Side-chain edits to a minibinder against thioredoxin

The site on thioredoxin poses a problem of mixed chemistry. Nonpolar methionine, valine and tryptophan side chains lie among exposed backbone groups, polar residues and a charged arginine, and a binder has to accommodate them all on one surface. The starting design is a helical minibinder of 89 residues. All structures and outcomes here are computed predictions, not laboratory measurements.

Target sequence: MANDINASDWEQKVMNSDKPVVVDFWHEQCVWCQRLNPVYEELSNEYDEASFLKLNGRAGPENMELSQKLGIMGTPTMKIFCQGREVGEIVGFRDKNNLKSEIDNLLGESEECLTQSSKV

Starting binder sequence: MEEERKELIRRVEEALDRFGLGIAGYPLIKELEKNVGDEELYELAKEALEEMEKIVKNSKDPNETMEELAKVVIKFSRKVDEVLERRRR

The predicted pose of the binder on its target:
């Protein structure tokens, strides 16, 4: 299940998360964001050990400012955070199979994510 | 003529939003809107729209289109900033 967040949620839900976090930066008028939404939602239900979040970069000045500070140039962009550190990003639309592969690769290649997502 | 200039800015914004630059392009759009009477900024907006239309027309891949449009946003944001710096003297 993909949960909407705002900039005020960032510290708690992204930086201080006890699980890997994927954040989809999007907005309503972005055509490829709208095409990604059902793919992202479906994929979010297949991960037990990662949080899938959505941040609407056009929903108010604080969300816009955060998105710009994070270097969001194009949407959709999915950033992956582990232990409060950005470990990768996926820029642009992907179908489900490719998105899953890219997320799994990023989670599997980073020690921050392996430590955090491991069932130890 | 202000209505014509506002319409041009709206067209730039719509292209950026649709192809995924609605976040990155927002400061550029707001500066253009704030300065709608500025002739030099209006000419920059026209040039930007022309470049964006060429990129979209020649597009074969939406992710490449987004990347190319991002370069237009960076380029014209810098040009707008340069004009505004001159206005401060």

In the starting model, the binder's first helix faces target His27, Gln29, Val31 and Arg58. The following loop hydrogen-bonds to target Arg58, Gln68 and Thr75, and the second helix reaches target Arg58 and Met64. The fourth helix lies along target Trp32, Met73 to Thr75, and Val91 to Phe93. Each mutant carries one edit to the binder and is compared with the template, meaning the best design so far, which is initially the starting design.

(1) P62I is assessed; the binder is predicted to underperform the template by a wide margin. Binder Pro62, at the beginning of the fourth helix, rests against target Trp32. With isoleucine, no reliable bound structure emerges. Proline both fixes the backbone and offers a compact ring to the tryptophan, and either property may be missed.

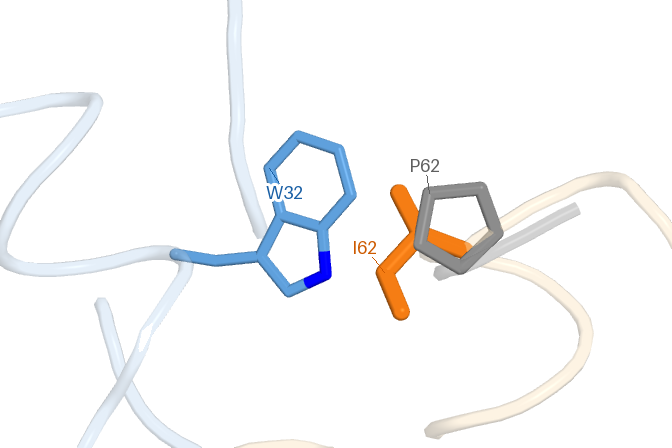
The P62I edit beside target Trp32, with the old side chain in gray, the new one in orange and target residues in blue. Here and below, any dashes link polar atoms that lie close in one sampled model; some don't hold up in repeat predictions, and the text doesn't count them.

(2) The I23M mutant is classed as reducing predicted affinity. Binder Ile23, in the loop, packs against target Gly57, Met64, Ser67 and Thr75 while its backbone hydrogen-bonds to Gln68. The methionine version cannot be placed on the target with confidence. Since both residues are nonpolar, the short, branched shape of isoleucine probably matters.

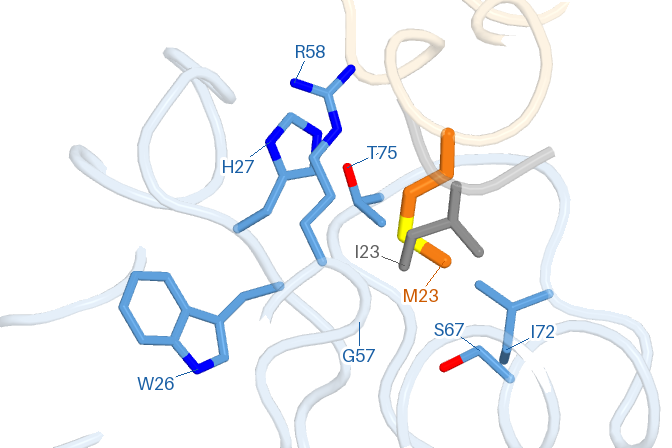
The I23M edit among target residues including Gly57, Ser67 and Thr75.

(3) Here I23Q is examined, and predicted binding is greatly diminished. The packing of binder Ile23 around target Gly57 and Met64 gives way to an uncertain binding mode. Glutamine lacks the compact branching and brings an amide that needs hydrogen-bond partners, which plausibly explains why it fares worse than methionine.

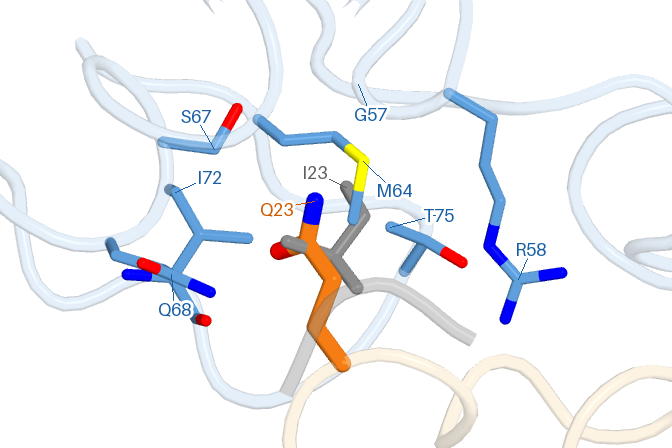
The I23Q edit near target Gly57, Met64, Ser67 and Gln68.

(4) With P27F, the binder is expected to underperform the template. Binder Pro27, in the second helix, only grazes target Gln68, whereas phenylalanine packs against it. However, binder Tyr26 loses contact with target Arg58, and binder Met66 with target Thr75. The larger ring, or the removal of proline's restraint, may shift how the binder sits.

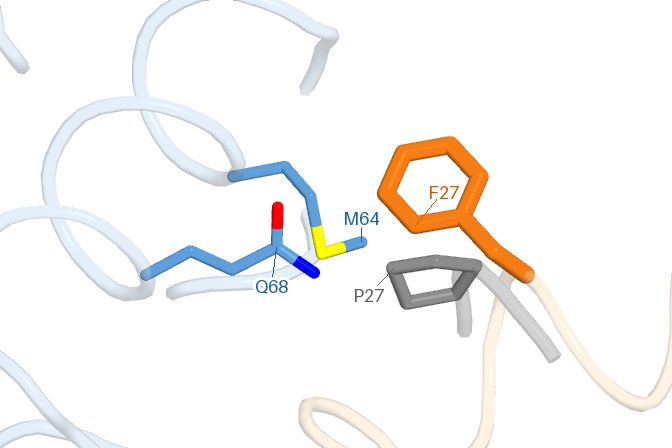
The P27F edit beside target Met64 and Gln68.

(5) D17H falls in the affinity-reducing class, as modelled. Binder Asp17, in the first helix, packs against target His27 and Gln29 and forms a salt bridge with Arg58. Histidine keeps the packing and adds a hydrogen bond to Gln29, but no longer engages Arg58. The new bond apparently does not compensate for leaving the arginine without a partner at this position.

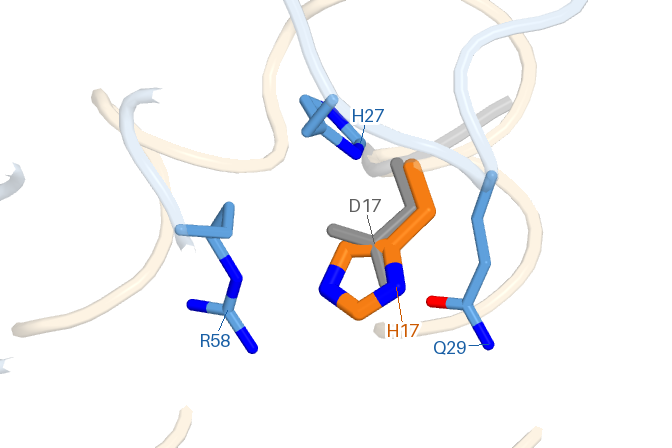
The D17H edit facing target His27, Gln29 and Arg58.

(6) Next E13F is examined; it diminishes computed binding. Binder Glu13, a turn earlier in the same helix, also forms a salt bridge with target Arg58. Phenylalanine packs against the arginine instead, and binder Tyr26 loses its own contact with that residue. An aromatic ring can stack on arginine, but charge pairing seems more valuable here.

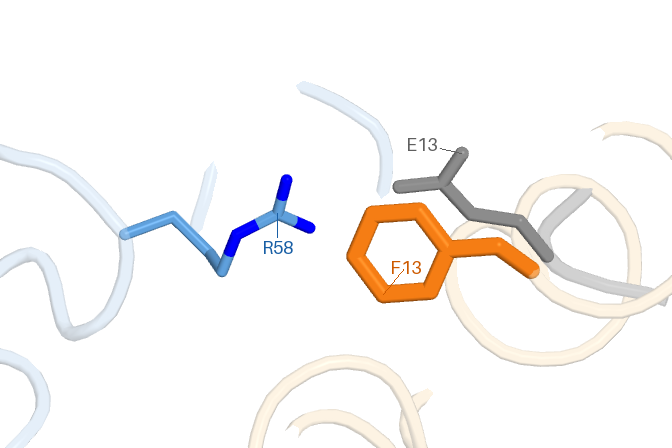
The E13F edit beside target Arg58.

(7) On assessment, M66Y leaves the binder far behind the template in predicted binding. Binder Met66, in the fourth helix, lies against target Gly74, Thr75 and Val91. Tyrosine yields no dependable model of the complex. A flexible methionine can follow a surface made partly of backbone, where a broad, rigid ring probably fits poorly.

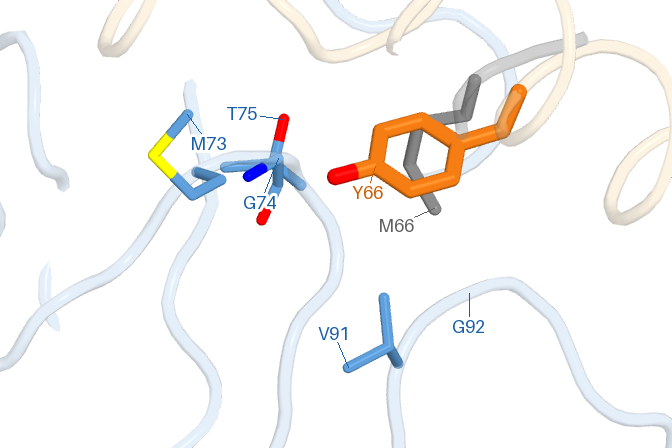
The M66Y edit near target Gly74, Thr75 and Val91.

(8) The predicted classification of P27L is affinity-reducing. Binder Pro27 makes only marginal contact with target Gln68, yet the leucine mutant has no well-defined position on the target. So slight a contact does not explain the loss. Together with P27F, the result suggests that proline's small size or its effect on the backbone is useful.

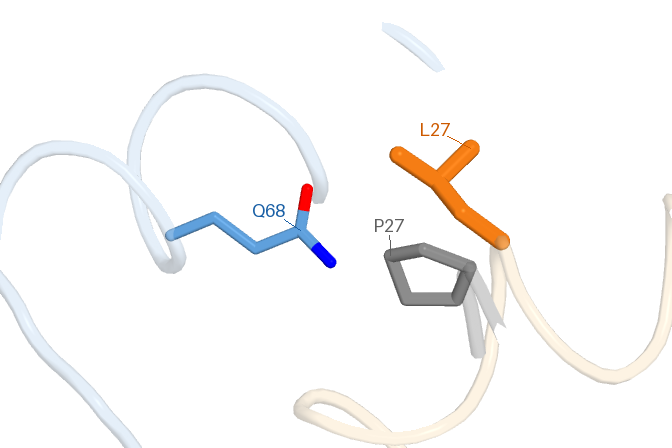
The P27L edit beside target Gln68.

(9) Here A70Y is examined, and predicted binding is greatly enhanced. Binder position 70, in the fourth helix, packs against target Met73 both before and after the edit. Tyrosine offers far more surface than alanine, and aromatic rings pair well with methionine, which may account for the gain. The other changes do not explain it, being losses: binder Asp17 parts from target Gln29, binder Tyr26 parts from target Arg58, and binder Gly20 gives up a hydrogen bond to target Thr75. The A70Y mutant becomes the template.

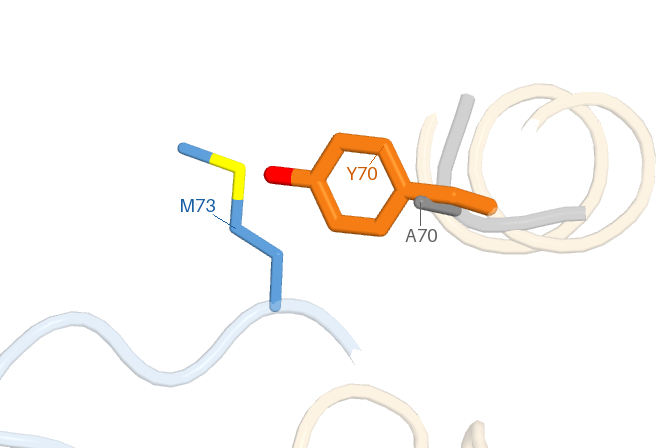
The A70Y edit beside target Met73.

(10) D17L is assessed; the binder is predicted to outperform the new template by a wide margin. Binder Asp17 touches target His27 and forms a salt bridge with Arg58. Leucine gives up that bridge but packs against His27, Gln29 and Arg58 together. In the loop, binder Gly20 regains its hydrogen bond to target Thr75 and binder Gly22 gains backbone hydrogen bonds to target His27 and Arg58, although binder Ile23 leaves Thr75. Leucine likely covers the nonpolar parts of its polar neighbors and helps seat the loop, while binder Glu13 still pairs with the arginine's charge. The template now carries A70Y and D17L.

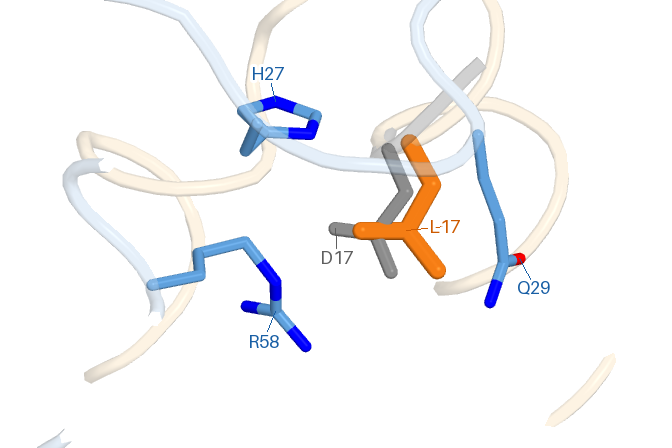
The D17L edit facing target His27, Gln29 and Arg58.

(11) The M66E mutant is classed as sharply reducing predicted affinity. Binder Met66 covers target Gly74, Thr75 and Val91, and with glutamate the bound arrangement is left unresolved. None of these target residues offers a positive charge, so burying a carboxylate there is probably costly. With M66Y, this points to a need for a slender, nonpolar side chain.

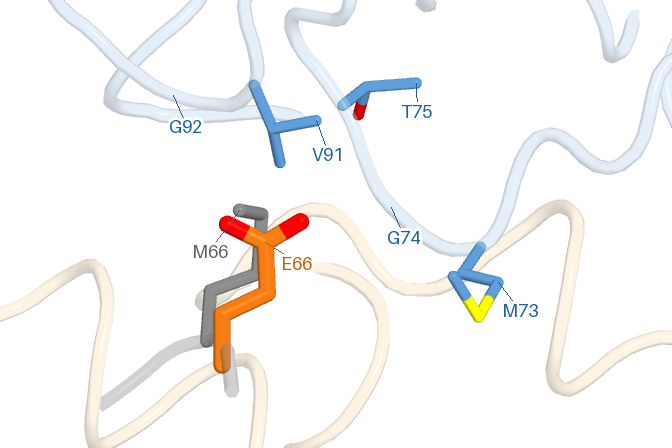
The M66E edit near target Gly74, Thr75 and Val91.

(12) I23Q is examined again, now on the current template, and computed binding is greatly diminished. Binder Ile23 packs against target His27, Gly57, Met64 and Ser67, with a backbone hydrogen bond to Gln68. Glutamine abandons all of these and touches target Ile72 instead. Binder Ala24 gains contact with target Met73, but binder Gly22 loses its bonds to target His27 and Arg58, and binder Met66 leaves target Thr75. Isoleucine thus appears to anchor the surrounding loop.

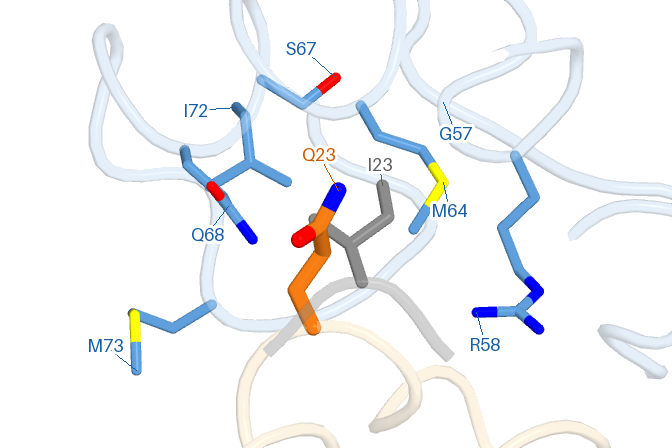
The I23Q edit among target Gly57, Met64, Ser67, Gln68 and Ile72.

(13) With A24S, the binder is expected to perform much like the template. Binder Ala24, in the loop, only brushes target Ile72 and Met73. Serine packs against Met73 and hydrogen-bonds to its backbone. The new bond may merely repay the cost of taking those polar groups out of water. The edit is not carried forward.

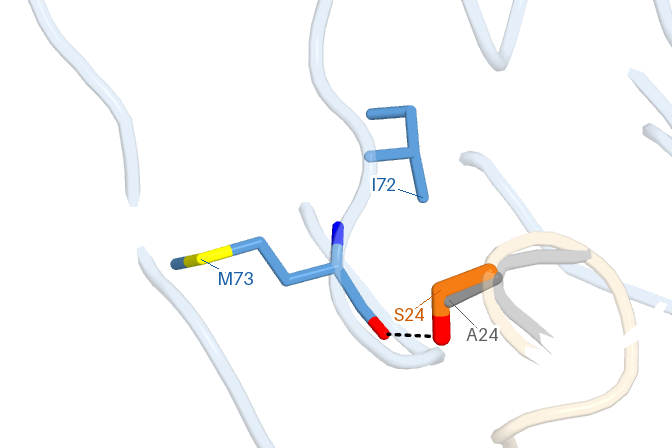
The A24S edit beside target Ile72 and Met73.

(14) As modelled, P62L belongs to the affinity-reducing class. Leucine packs against target Trp32, as binder Pro62 does, but binder Met66, one turn along, loses contact with target Val91. Touching the tryptophan is evidently insufficient, and proline may also set the position of the fourth helix.

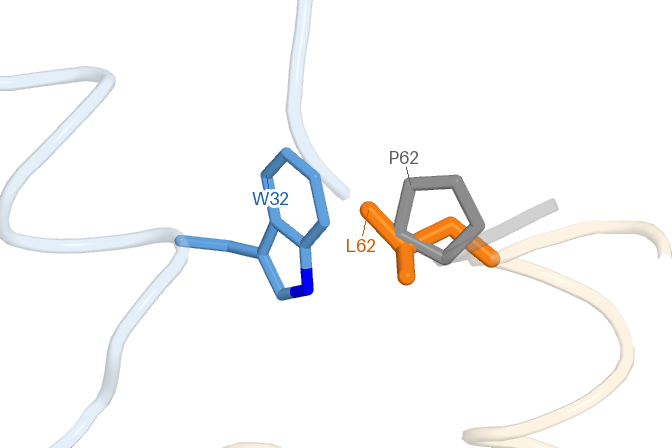
The P62L edit beside target Trp32.

(15) Here P62K is examined; it severely diminishes predicted binding. The contact between binder Pro62 and target Trp32 is replaced by a complex too uncertain to interpret. Lysine can interact favorably with aromatic rings, but it is long, flexible and charged. Like isoleucine and leucine, it lacks the compact rigidity that this position seems to need.

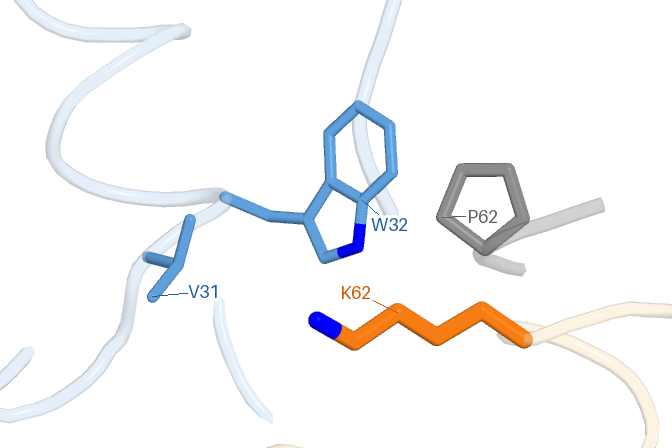
The P62K edit near target Val31 and Trp32.

(16) L17Q is assessed; the binder is predicted to underperform the template. Glutamine retains the packing of binder Leu17 against target His27 and Gln29, but not against Arg58. Binder Gly22 also loses its hydrogen bond to target His27, while binder Ile23 returns to target Thr75. Like histidine earlier, glutamine fails to engage the arginine, which suggests that reaching it matters at this position.

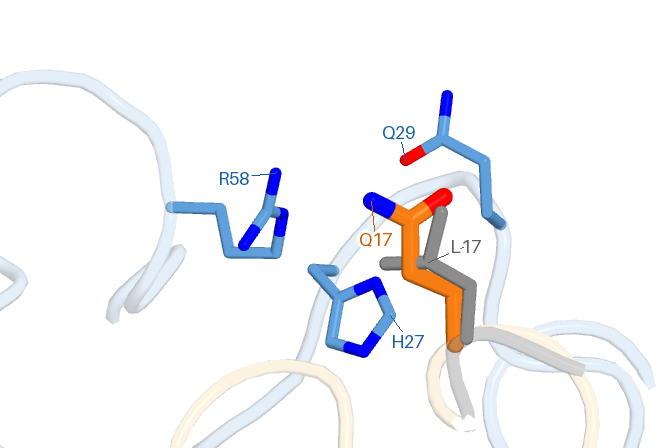
The L17Q edit facing target His27, Gln29 and Arg58.

(17) The I23R mutant is classed as strongly reducing predicted affinity. Binder Ile23 sits among target His27, Gly57, Met64 and Ser67, whereas the arginine version gives no trustworthy docked structure. Arginine is probably too long and polar for this space, and its charge may be repelled by nearby target Arg58. The template is unchanged.

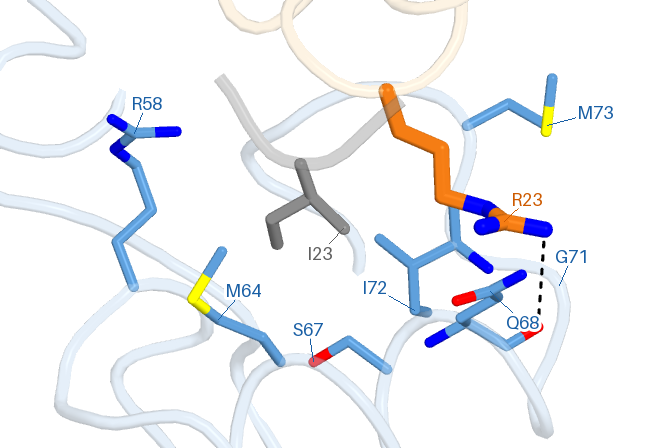
The I23R edit among target residues including Arg58, Met64, Ser67 and Gln68.

The best design overall is the starting binder with A70Y and D17L. It is predicted to bind far better than the start, and its interface is modelled with confidence.

Final binder sequence: MEEERKELIRRVEEALLRFGLGIAGYPLIKELEKNVGDEELYELAKEALEEMEKIVKNSKDPNETMEELYKVVIKFSRKVDEVLERRRR

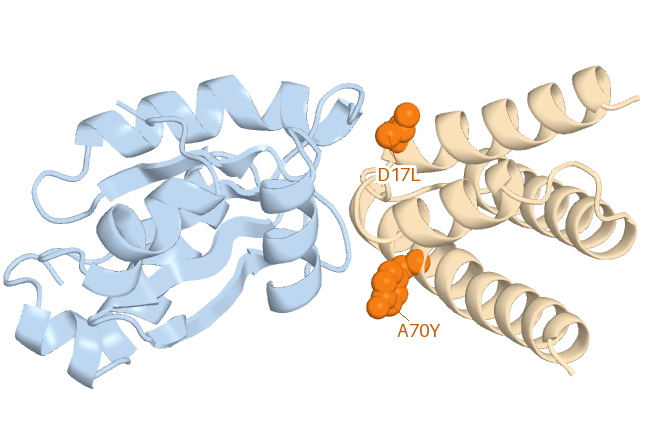
The whole final complex, with the target in pale blue, the binder in pale orange and the side chains changed by D17L and A70Y as orange spheres.

For this target, the predictions favor well-fitted nonpolar side chains supported by polar bonds. Binder position 70 benefits from a large aromatic residue, tyrosine, against target Met73. Position 17 does best with leucine across target His27, Gln29 and Arg58, while position 13 is better served by glutamate paired with Arg58 than by phenylalanine. Position 23 needs the compact branching of isoleucine near target Gly57, Met64 and Ser67. Position 66 calls for flexible methionine over target Gly74, Thr75 and Val91, and position 62 for proline against target Trp32. Position 24 accepts alanine or serine. The backbone hydrogen bonds of binder Arg18, Gly20 and Gly22, and the bond from binder Asn63 to the backbone of target Phe93, complete the modelled interface, though these residues are not tested by edits.

The predictions argue against long, polar or charged residues at binder position 23, a ring or an acid at 66, histidine or glutamine at 17, and replacing the prolines at 27 and 62. They also give no reason to pursue an added hydrogen bond or contact for its own sake, especially when it displaces existing packing or a salt bridge.